The starting design is a nanobody against sarcosine oxidase subunit gamma from Elioraea, possibly a single domain of that protein.

Target sequence: MEQIETGELAWRLAIEQRSGIETAVLEGTEVSGARLRIMVMPPGGESVLLEVEGLAWPLGEGQNHAVALRLPSGARWPAHLRFVGAETMQVTVPLHGQRLLAGLRAARWVRIEHHEHLLMLTLPPRSAVDALQALATGYRPGGAAASPVAACPG

Starting nanobody: QVQLQESGGGLVQAGGSLRVSCAASGRTSSIYATAWFRQAPGKEREFLAAMTRSGRTFYGDSVRGRFTISRDYAKNSVDLQLDGLRPEDTAVYYCAAFRAVGFGYFSDAYDYWGQGTQVTVSS

Backbone model:
Amino acid sequence: MEQIETGELAWRLAIEQRSGIETAVLEGTEVSGARLRIMVMPPGGESVLLEVEGLAWPLGEGQNHAVALRLPSGARWPAHLRFVGAETMQVTVPLHGQRLLAGLRAARWVRIEHHEHLLMLTLPPRSAVDALQALATGYRPGGAAASPVAACPG
Amino acid sequence: QVQLQESGGGLVQAGGSLRVSCAASGRTSSIYATAWFRQAPGKEREFLAAMTRSGRTFYGDSVRGRFTISRDYAKNSVDLQLDGLRPEDTAVYYCAAFRAVGFGYFSDAYDYWGQGTQVTVSS
Repeated sequence: MEQIETGELAWRLAIEQRSGIETAVLEGTEVSGARLRIMVMPPGGESVLLEVEGLAWPLGEGQNHAVALRLPSGARWPAHLRFVGAETMQVTVPLHGQRLLAGLRAARWVRIEHHEHLLMLTLPPRSAVDALQALATGYRPGGAAASPVAACPG
Repeated sequence: QVQLQESGGGLVQAGGSLRVSCAASGRTSSIYATAWFRQAPGKEREFLAAMTRSGRTFYGDSVRGRFTISRDYAKNSVDLQLDGLRPEDTAVYYCAAFRAVGFGYFSDAYDYWGQGTQVTVSS
């Protein structure tokens, strides 16, 4: 008999414009109630961002911090954390993002570490991360946009 | 370092109630959340309930409405009230502590564990 995990919510997948860059976005509410966005910028690129909204982490606002992402496997990625509001942060892994996505696909949580300070996020289901990766690698500019605009491949 | 000790397990008739308690000692200021899990023989640990330091509570679907997590300030413990017990609730009940801001349902996310307390529900 399958156990149902409390707090699992629908995950939305889309291509969005973010600061003028087409971005593949997987968005949902993780189990603690925070909004989590996993983003590939641009689609098919190597930059992966985690955006967390609604969770205060007392490291300061408006400043960059060198942090580490840690997976249950023990794998560890250097990353940059930037506060974009009191309860909104962005964690950027600028290179090797496809390897990070593979790790996130296999993991049920990620820990963000800054000295003795820890933050834990419950990750979306494997199938949702698979869909993000498929959208990002299969996306062609001007193709699957929400706007009905005829486009030439660029 | 944090140490956790469960208490309050035992034998109870089906339909009965029991309260299990989790006392923490050591560097307890580093604990963000305390959770209860259970493990029946041959099964993986199952998340039951958690309470954060701020008092937010979370419940597993299988026990929502029957189990209640609370803080006992006099005993400085996090308790789980087990109501409407059934033979299938028979398991070792474990307390676990979580050091990170945020929350997780998965046992491998928790840093500290008690030794467990046996709950046995007879028909």

Numbering is sequential along each chain, without an antibody scheme. All structures and outcomes here are computed predictions, and none is measured.

The nanobody's CDR3 loop makes most of the contact. Its residues 98 to 101 lie along the target strand carrying Leu118, Leu119 and Met120, while its Asp108 and Asp111 form salt bridges with the target's Arg108 and Arg111, respectively. Outside CDR3, its Arg56 and Asp61 hydrogen-bond to the target's Ser32 backbone and Thr6, respectively.

Each candidate carries mutations in the nanobody and is compared with the template, the best design so far.

## Lysine at 103

Phe103 rests against the target's Val31 and Ser32, with a backbone hydrogen bond to Thr122. What does p.Phe103Lys do?

The modelled interaction gets much weaker, and no reliable pose emerges. In this template, the ring may help seat the loop.

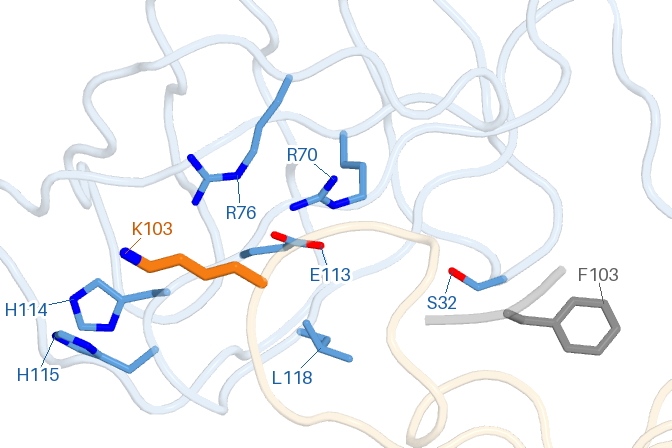
The p.Phe103Lys candidate is overlaid on the template's pose, with the old side chain gray, the new one orange and target residues, including Ser32 and Leu118, blue. Only one of the repeated predictions is pictured each time, with dashes for its possible hydrogen bonds; the text counts only contacts that most of the models share.

## Leucine at 100, glutamate at 106

Ala100 touches the target's Leu118, Leu119 and Met120, and Phe106 meets its Arg108 and Trp109. How does p.Ala100Leu with p.Phe106Glu fare?

This pair greatly weakens the modelled interaction, leaving the placement uncertain. Crowding at 100 or lost aromatic contact at 106 could be responsible.

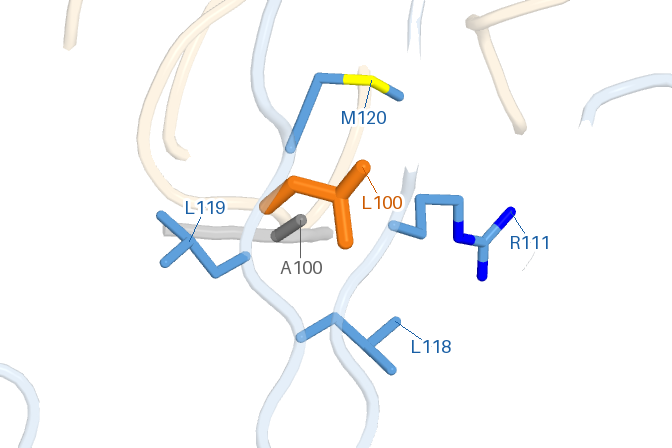
The p.Ala100Leu site is shown with target Arg111, Leu118, Leu119 and Met120.

## Leucine at 98

Phe98 leans on the target's Met120. What follows from p.Phe98Leu?

The modelled interaction gets stronger, and this candidate becomes the template. Leu98 keeps the Met120 contact, perhaps fitting it more comfortably than a rigid ring. The gain comes even though the nanobody loses its contacts with the target's Thr6 and Leu55.

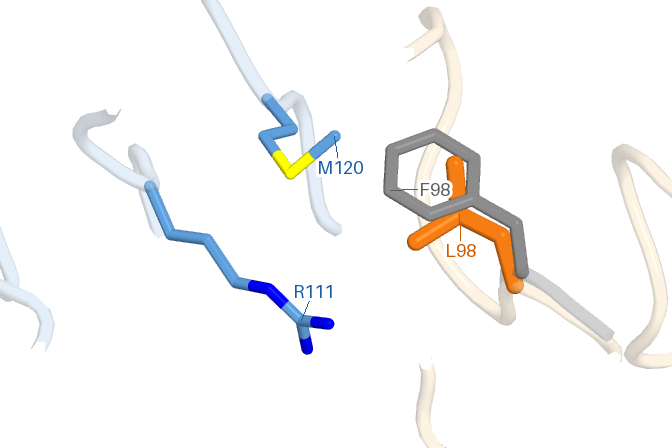
The p.Phe98Leu site appears beside target Arg111 and Met120.

## Tyrosine at 98

With Leu98 against the target's Met120, what is the effect of p.Leu98Tyr?

A much weaker modelled interaction results. Tyr98 finds no lasting target contact, although the nanobody's Ala100 regains a contact with Met120. The site seems to prefer a compact hydrophobic group to a ring, especially one with a polar tip.

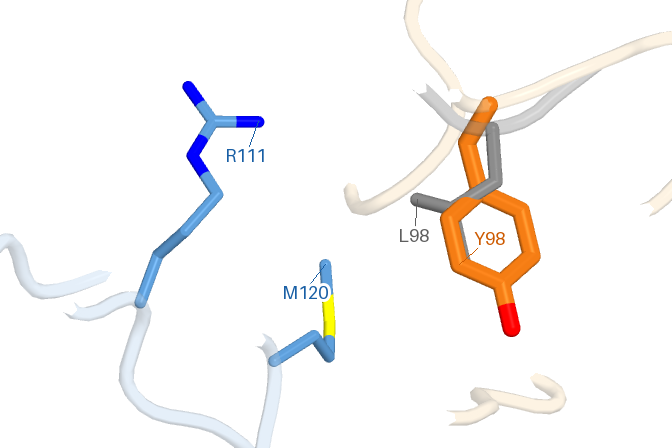
Target Arg111 and Met120 are drawn around p.Leu98Tyr.

## Tryptophan at 100, phenylalanine at 105

Ala100 sits against the target's Leu118 and Leu119, and Tyr105 against its Val31. What happens with p.Ala100Trp and p.Tyr105Phe together?

The modelled interaction weakens sharply, with no dependable pose. Tryptophan may be too bulky beside the strand, but the missing hydroxyl at 105 could also matter.

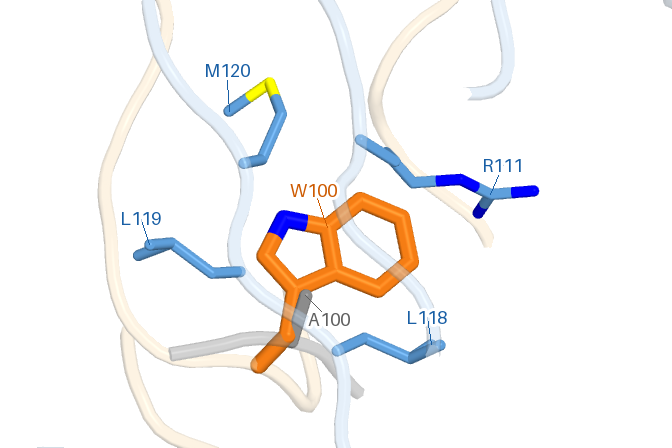
The p.Ala100Trp site is drawn with target Arg111, Leu118, Leu119 and Met120.

## Leucine at 108

The nanobody's Asp108 lies against the target's Trp109 and hydrogen-bonds to it. How does p.Asp108Leu compare?

It makes the modelled interaction far weaker, and the complex cannot be placed with confidence. Leucine's side chain cannot hydrogen-bond, so polar pairing probably matters more here than hydrophobic surface.

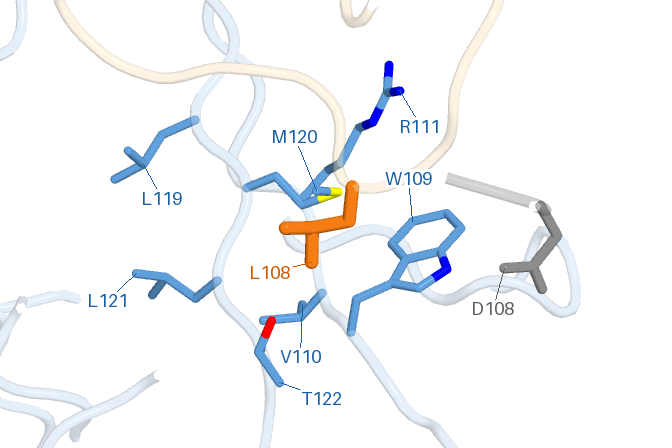
The p.Asp108Leu candidate is overlaid on the template's pose near target Trp109, Arg111 and Met120.

## Methionine at 101

Val101 touches the target's Leu119 and makes backbone-to-backbone hydrogen bonds with Leu118 and Met120. What does p.Val101Met bring?

It strengthens the modelled interaction and is carried forward. Met101 retains those contacts and also reaches the target's Leu55 and Trp57. Its longer, flexible side chain likely fills this hydrophobic patch better.

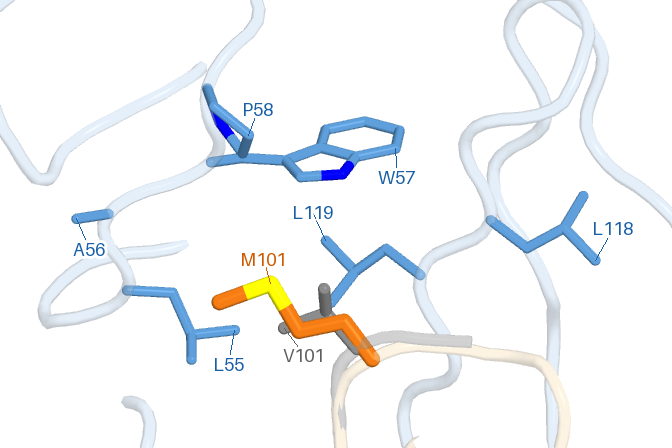
The p.Val101Met site is shown among target Leu55, Trp57, Leu118 and Leu119.

## Arginine at 104

Gly104 only grazes the target's Met120 and Thr122. What comes of p.Gly104Arg?

The modelled interaction becomes much weaker, without a trustworthy pose. Arginine may lack room, or the loop may need backbone angles that glycine adopts most easily.

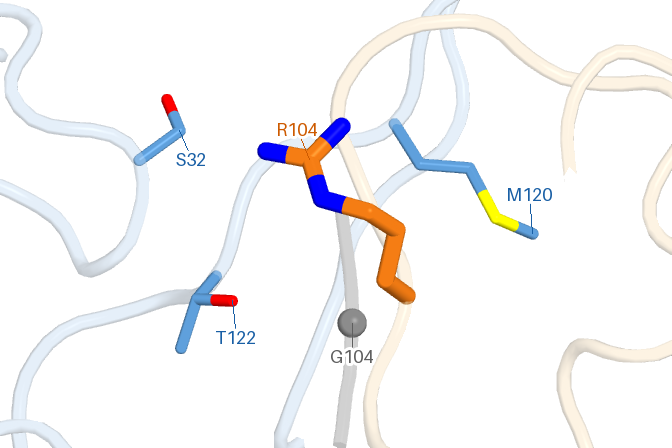
Target Ser32, Met120 and Thr122 accompany p.Gly104Arg.

## Valine at 102

Gly102 brushes the target's Ser32, Leu119 and Met120. How does the template respond to p.Gly102Val?

Its modelled interaction gets far weaker, and no clear pose is found. A branched side chain could crowd the target or distort the loop next to the strand pairing.

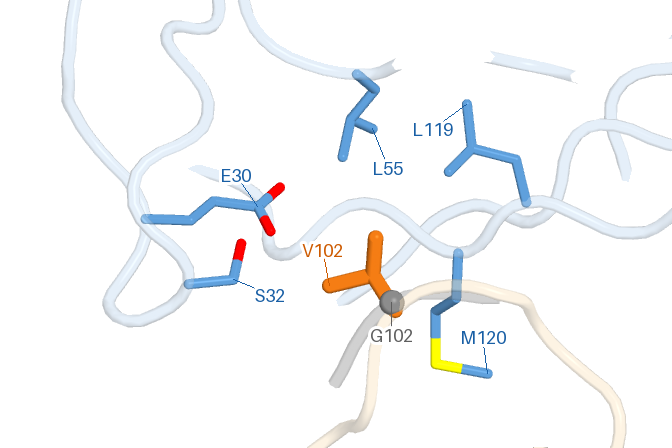
The p.Gly102Val site is pictured with target Ser32, Leu55, Leu119 and Met120.

## Glutamine at 99

Arg99 lies against the target's Leu118. What changes with p.Arg99Gln?

The modelled interaction gets weaker. Gln99 makes only glancing contact with the target's Arg111 and Leu118, suggesting that arginine's long hydrocarbon stem provides useful packing.

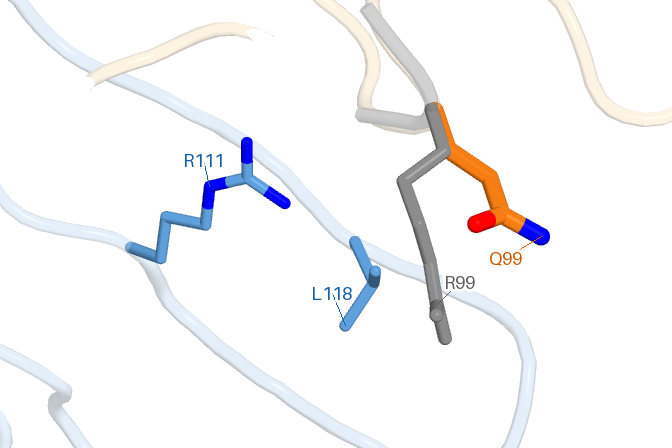
The p.Arg99Gln site is seen with target Arg111 and Leu118.

## Tyrosine at 58, lysine at 103

Phe58, in CDR2, skims the target's Val31. Phe103 still meets Val31 and Ser32, its backbone bonded to Thr122. What do p.Phe58Tyr and p.Phe103Lys do together?

The modelled interaction gets stronger, and both enter the template. Tyr58 has no consistent target contact, while Lys103 lies against Val31 and Ser32 and moves its backbone bond to Ser32.

The pose shifts. Arg99 gains a salt bridge to the target's Glu116, and Phe106 reaches Thr122. Lost are Arg56's bond to the target's Ser32, Ala109's bond to Arg111 and Ala100's contact with Leu119.

Lysine alone fared badly in the starting design, so its effect apparently depends on context. Positions 58, 98 and 101 all differ now, and neither new mutation can take sole credit.

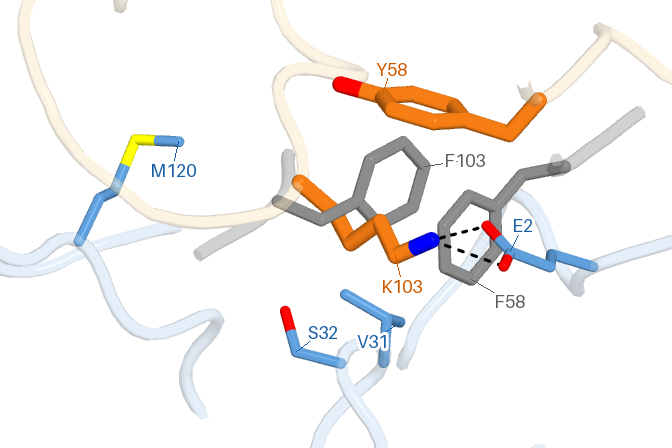
The p.Phe58Tyr and p.Phe103Lys sites are shown with target Glu2, Val31, Ser32 and Met120.

## Proline at 57

Thr57, in CDR2, has no regular contact with the target. What does p.Thr57Pro do?

The modelled interaction stays about the same, so the template stands. Pro57 also stays clear of the target, which may explain the tolerance. Tyr105 picks up the target's Glu5 without evident benefit.

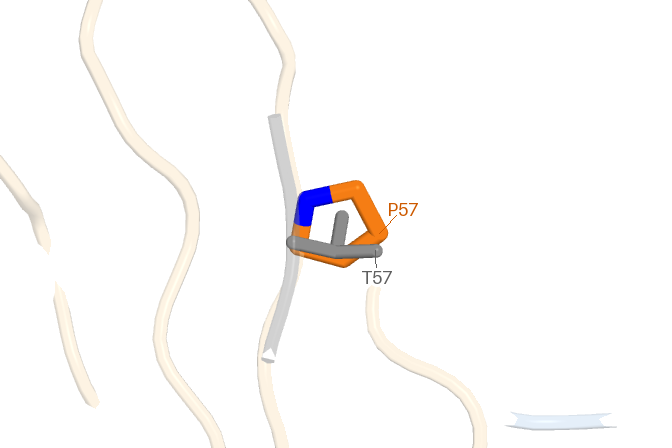
The p.Thr57Pro site has no target residue near enough to draw.

## Tyrosine at 102, glutamine at 106

Gly102 lightly touches the target's Ser32 and Met120, while Phe106 rests on its Arg108, Trp109 and Thr122. How does p.Gly102Tyr with p.Phe106Gln turn out?

Much weaker is the verdict on the modelled interaction, and the pose is unresolved. Bulk at 102 would echo the valine result, but losing the ring at 106 may contribute.

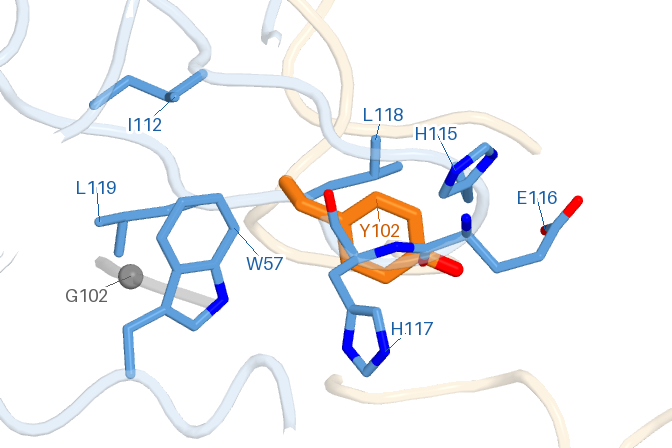
The p.Gly102Tyr mutation is overlaid on the template's pose near target Trp57, Glu116, Leu118 and Leu119.

## Aspartate at 100, phenylalanine at 103

Ala100 contacts the target's Arg111 and Leu118. Lys103 meets Val31 and Ser32, with a backbone bond to the latter. What results from p.Ala100Asp and p.Lys103Phe?

The modelled interaction gets much weaker. In a shifted pose, Asp100 forms a salt bridge with the target's Arg111 and hydrogen bonds with His117 and the Leu118 backbone. Phe103 restores the backbone bond to Thr122. However, Arg99 leaves the target's Leu118, and Met101 leaves Leu55.

The new bonds alone do not explain the result. Lost packing and the cost of burying a charge may outweigh them, though the two mutations cannot be separated.

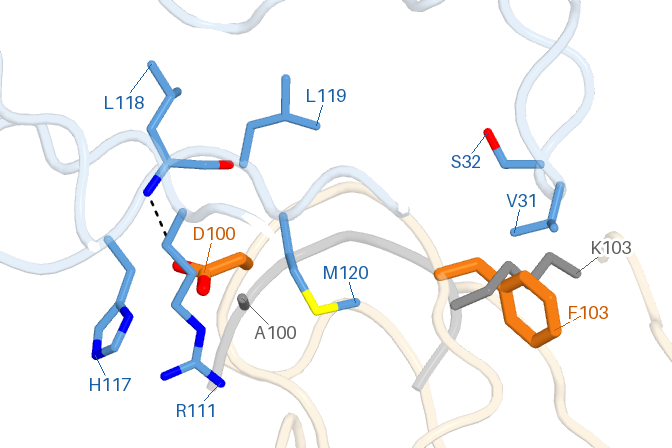
The p.Ala100Asp and p.Lys103Phe sites appear with target Val31, Ser32, Arg111, His117 and Leu118.

## Asparagine at 105

Tyr105 nestles against the target's Ile4 and Val31. What is the effect of p.Tyr105Asn?

The modelled interaction weakens greatly, and no convincing pose remains. Small, polar asparagine probably cannot cover these hydrophobic residues as the ring does.

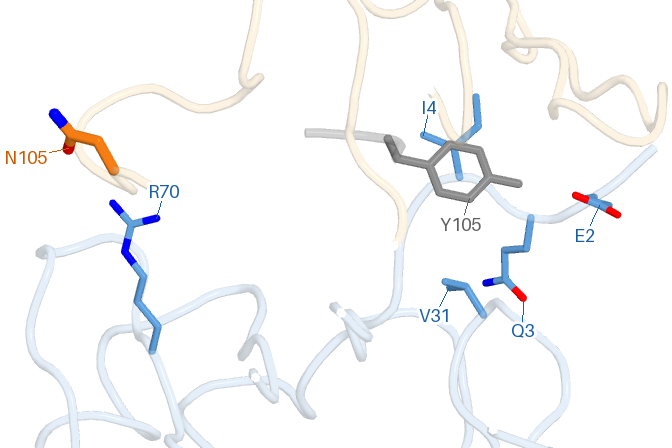
The p.Tyr105Asn candidate is overlaid on the template's pose beside target Gln3, Ile4 and Val31.

## What this target wants

The best design carries p.Phe58Tyr, p.Phe98Leu, p.Val101Met and p.Phe103Lys. Its modelled interaction is much stronger than the starting design's, and its interface is confidently predicted.

Final nanobody: QVQLQESGGGLVQAGGSLRVSCAASGRTSSIYATAWFRQAPGKEREFLAAMTRSGRTYYGDSVRGRFTISRDYAKNSVDLQLDGLRPEDTAVYYCAALRAMGKGYFSDAYDYWGQGTQVTVSS

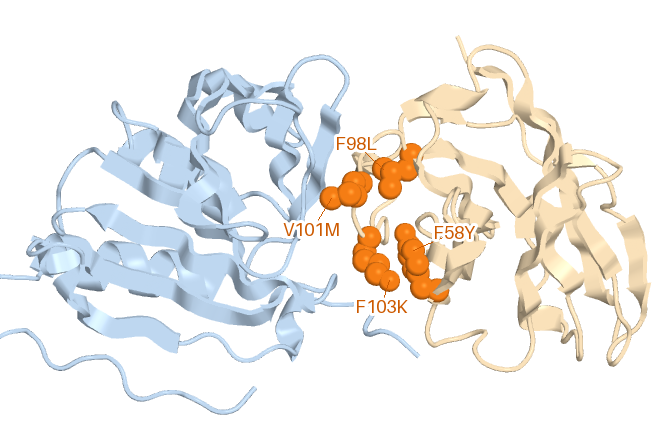
The whole final complex shows the target in pale blue, the nanobody in pale orange and the side chains that differ from the start as orange spheres.

The predictions favor a CDR3 whose backbone pairs with the target's Leu118 and Met120, flanked by well-fitted hydrophobic contacts. That means leucine at 98 against Met120, methionine at 101 reaching Leu55 and Trp57, and arginine at 99 spanning Leu118 and Glu116. Lysine at 103 is favored only alongside the other retained mutations.

They also favor keeping a ring at 105 against the target's Ile4 and Val31, and aspartate at 108 beside its Arg108 and Trp109. The nanobody's Ala109 and Asp111, neither of them varied, meet the target's Trp109 and Arg111, respectively. Alanine at 100 and phenylalanine at 106 look worth keeping, though they were changed only in pairs.

The predictions argue against replacing the glycines at 102 and 104 with bulky residues, putting tyrosine at 98, and trading hydrophobic fit for extra polar bonds.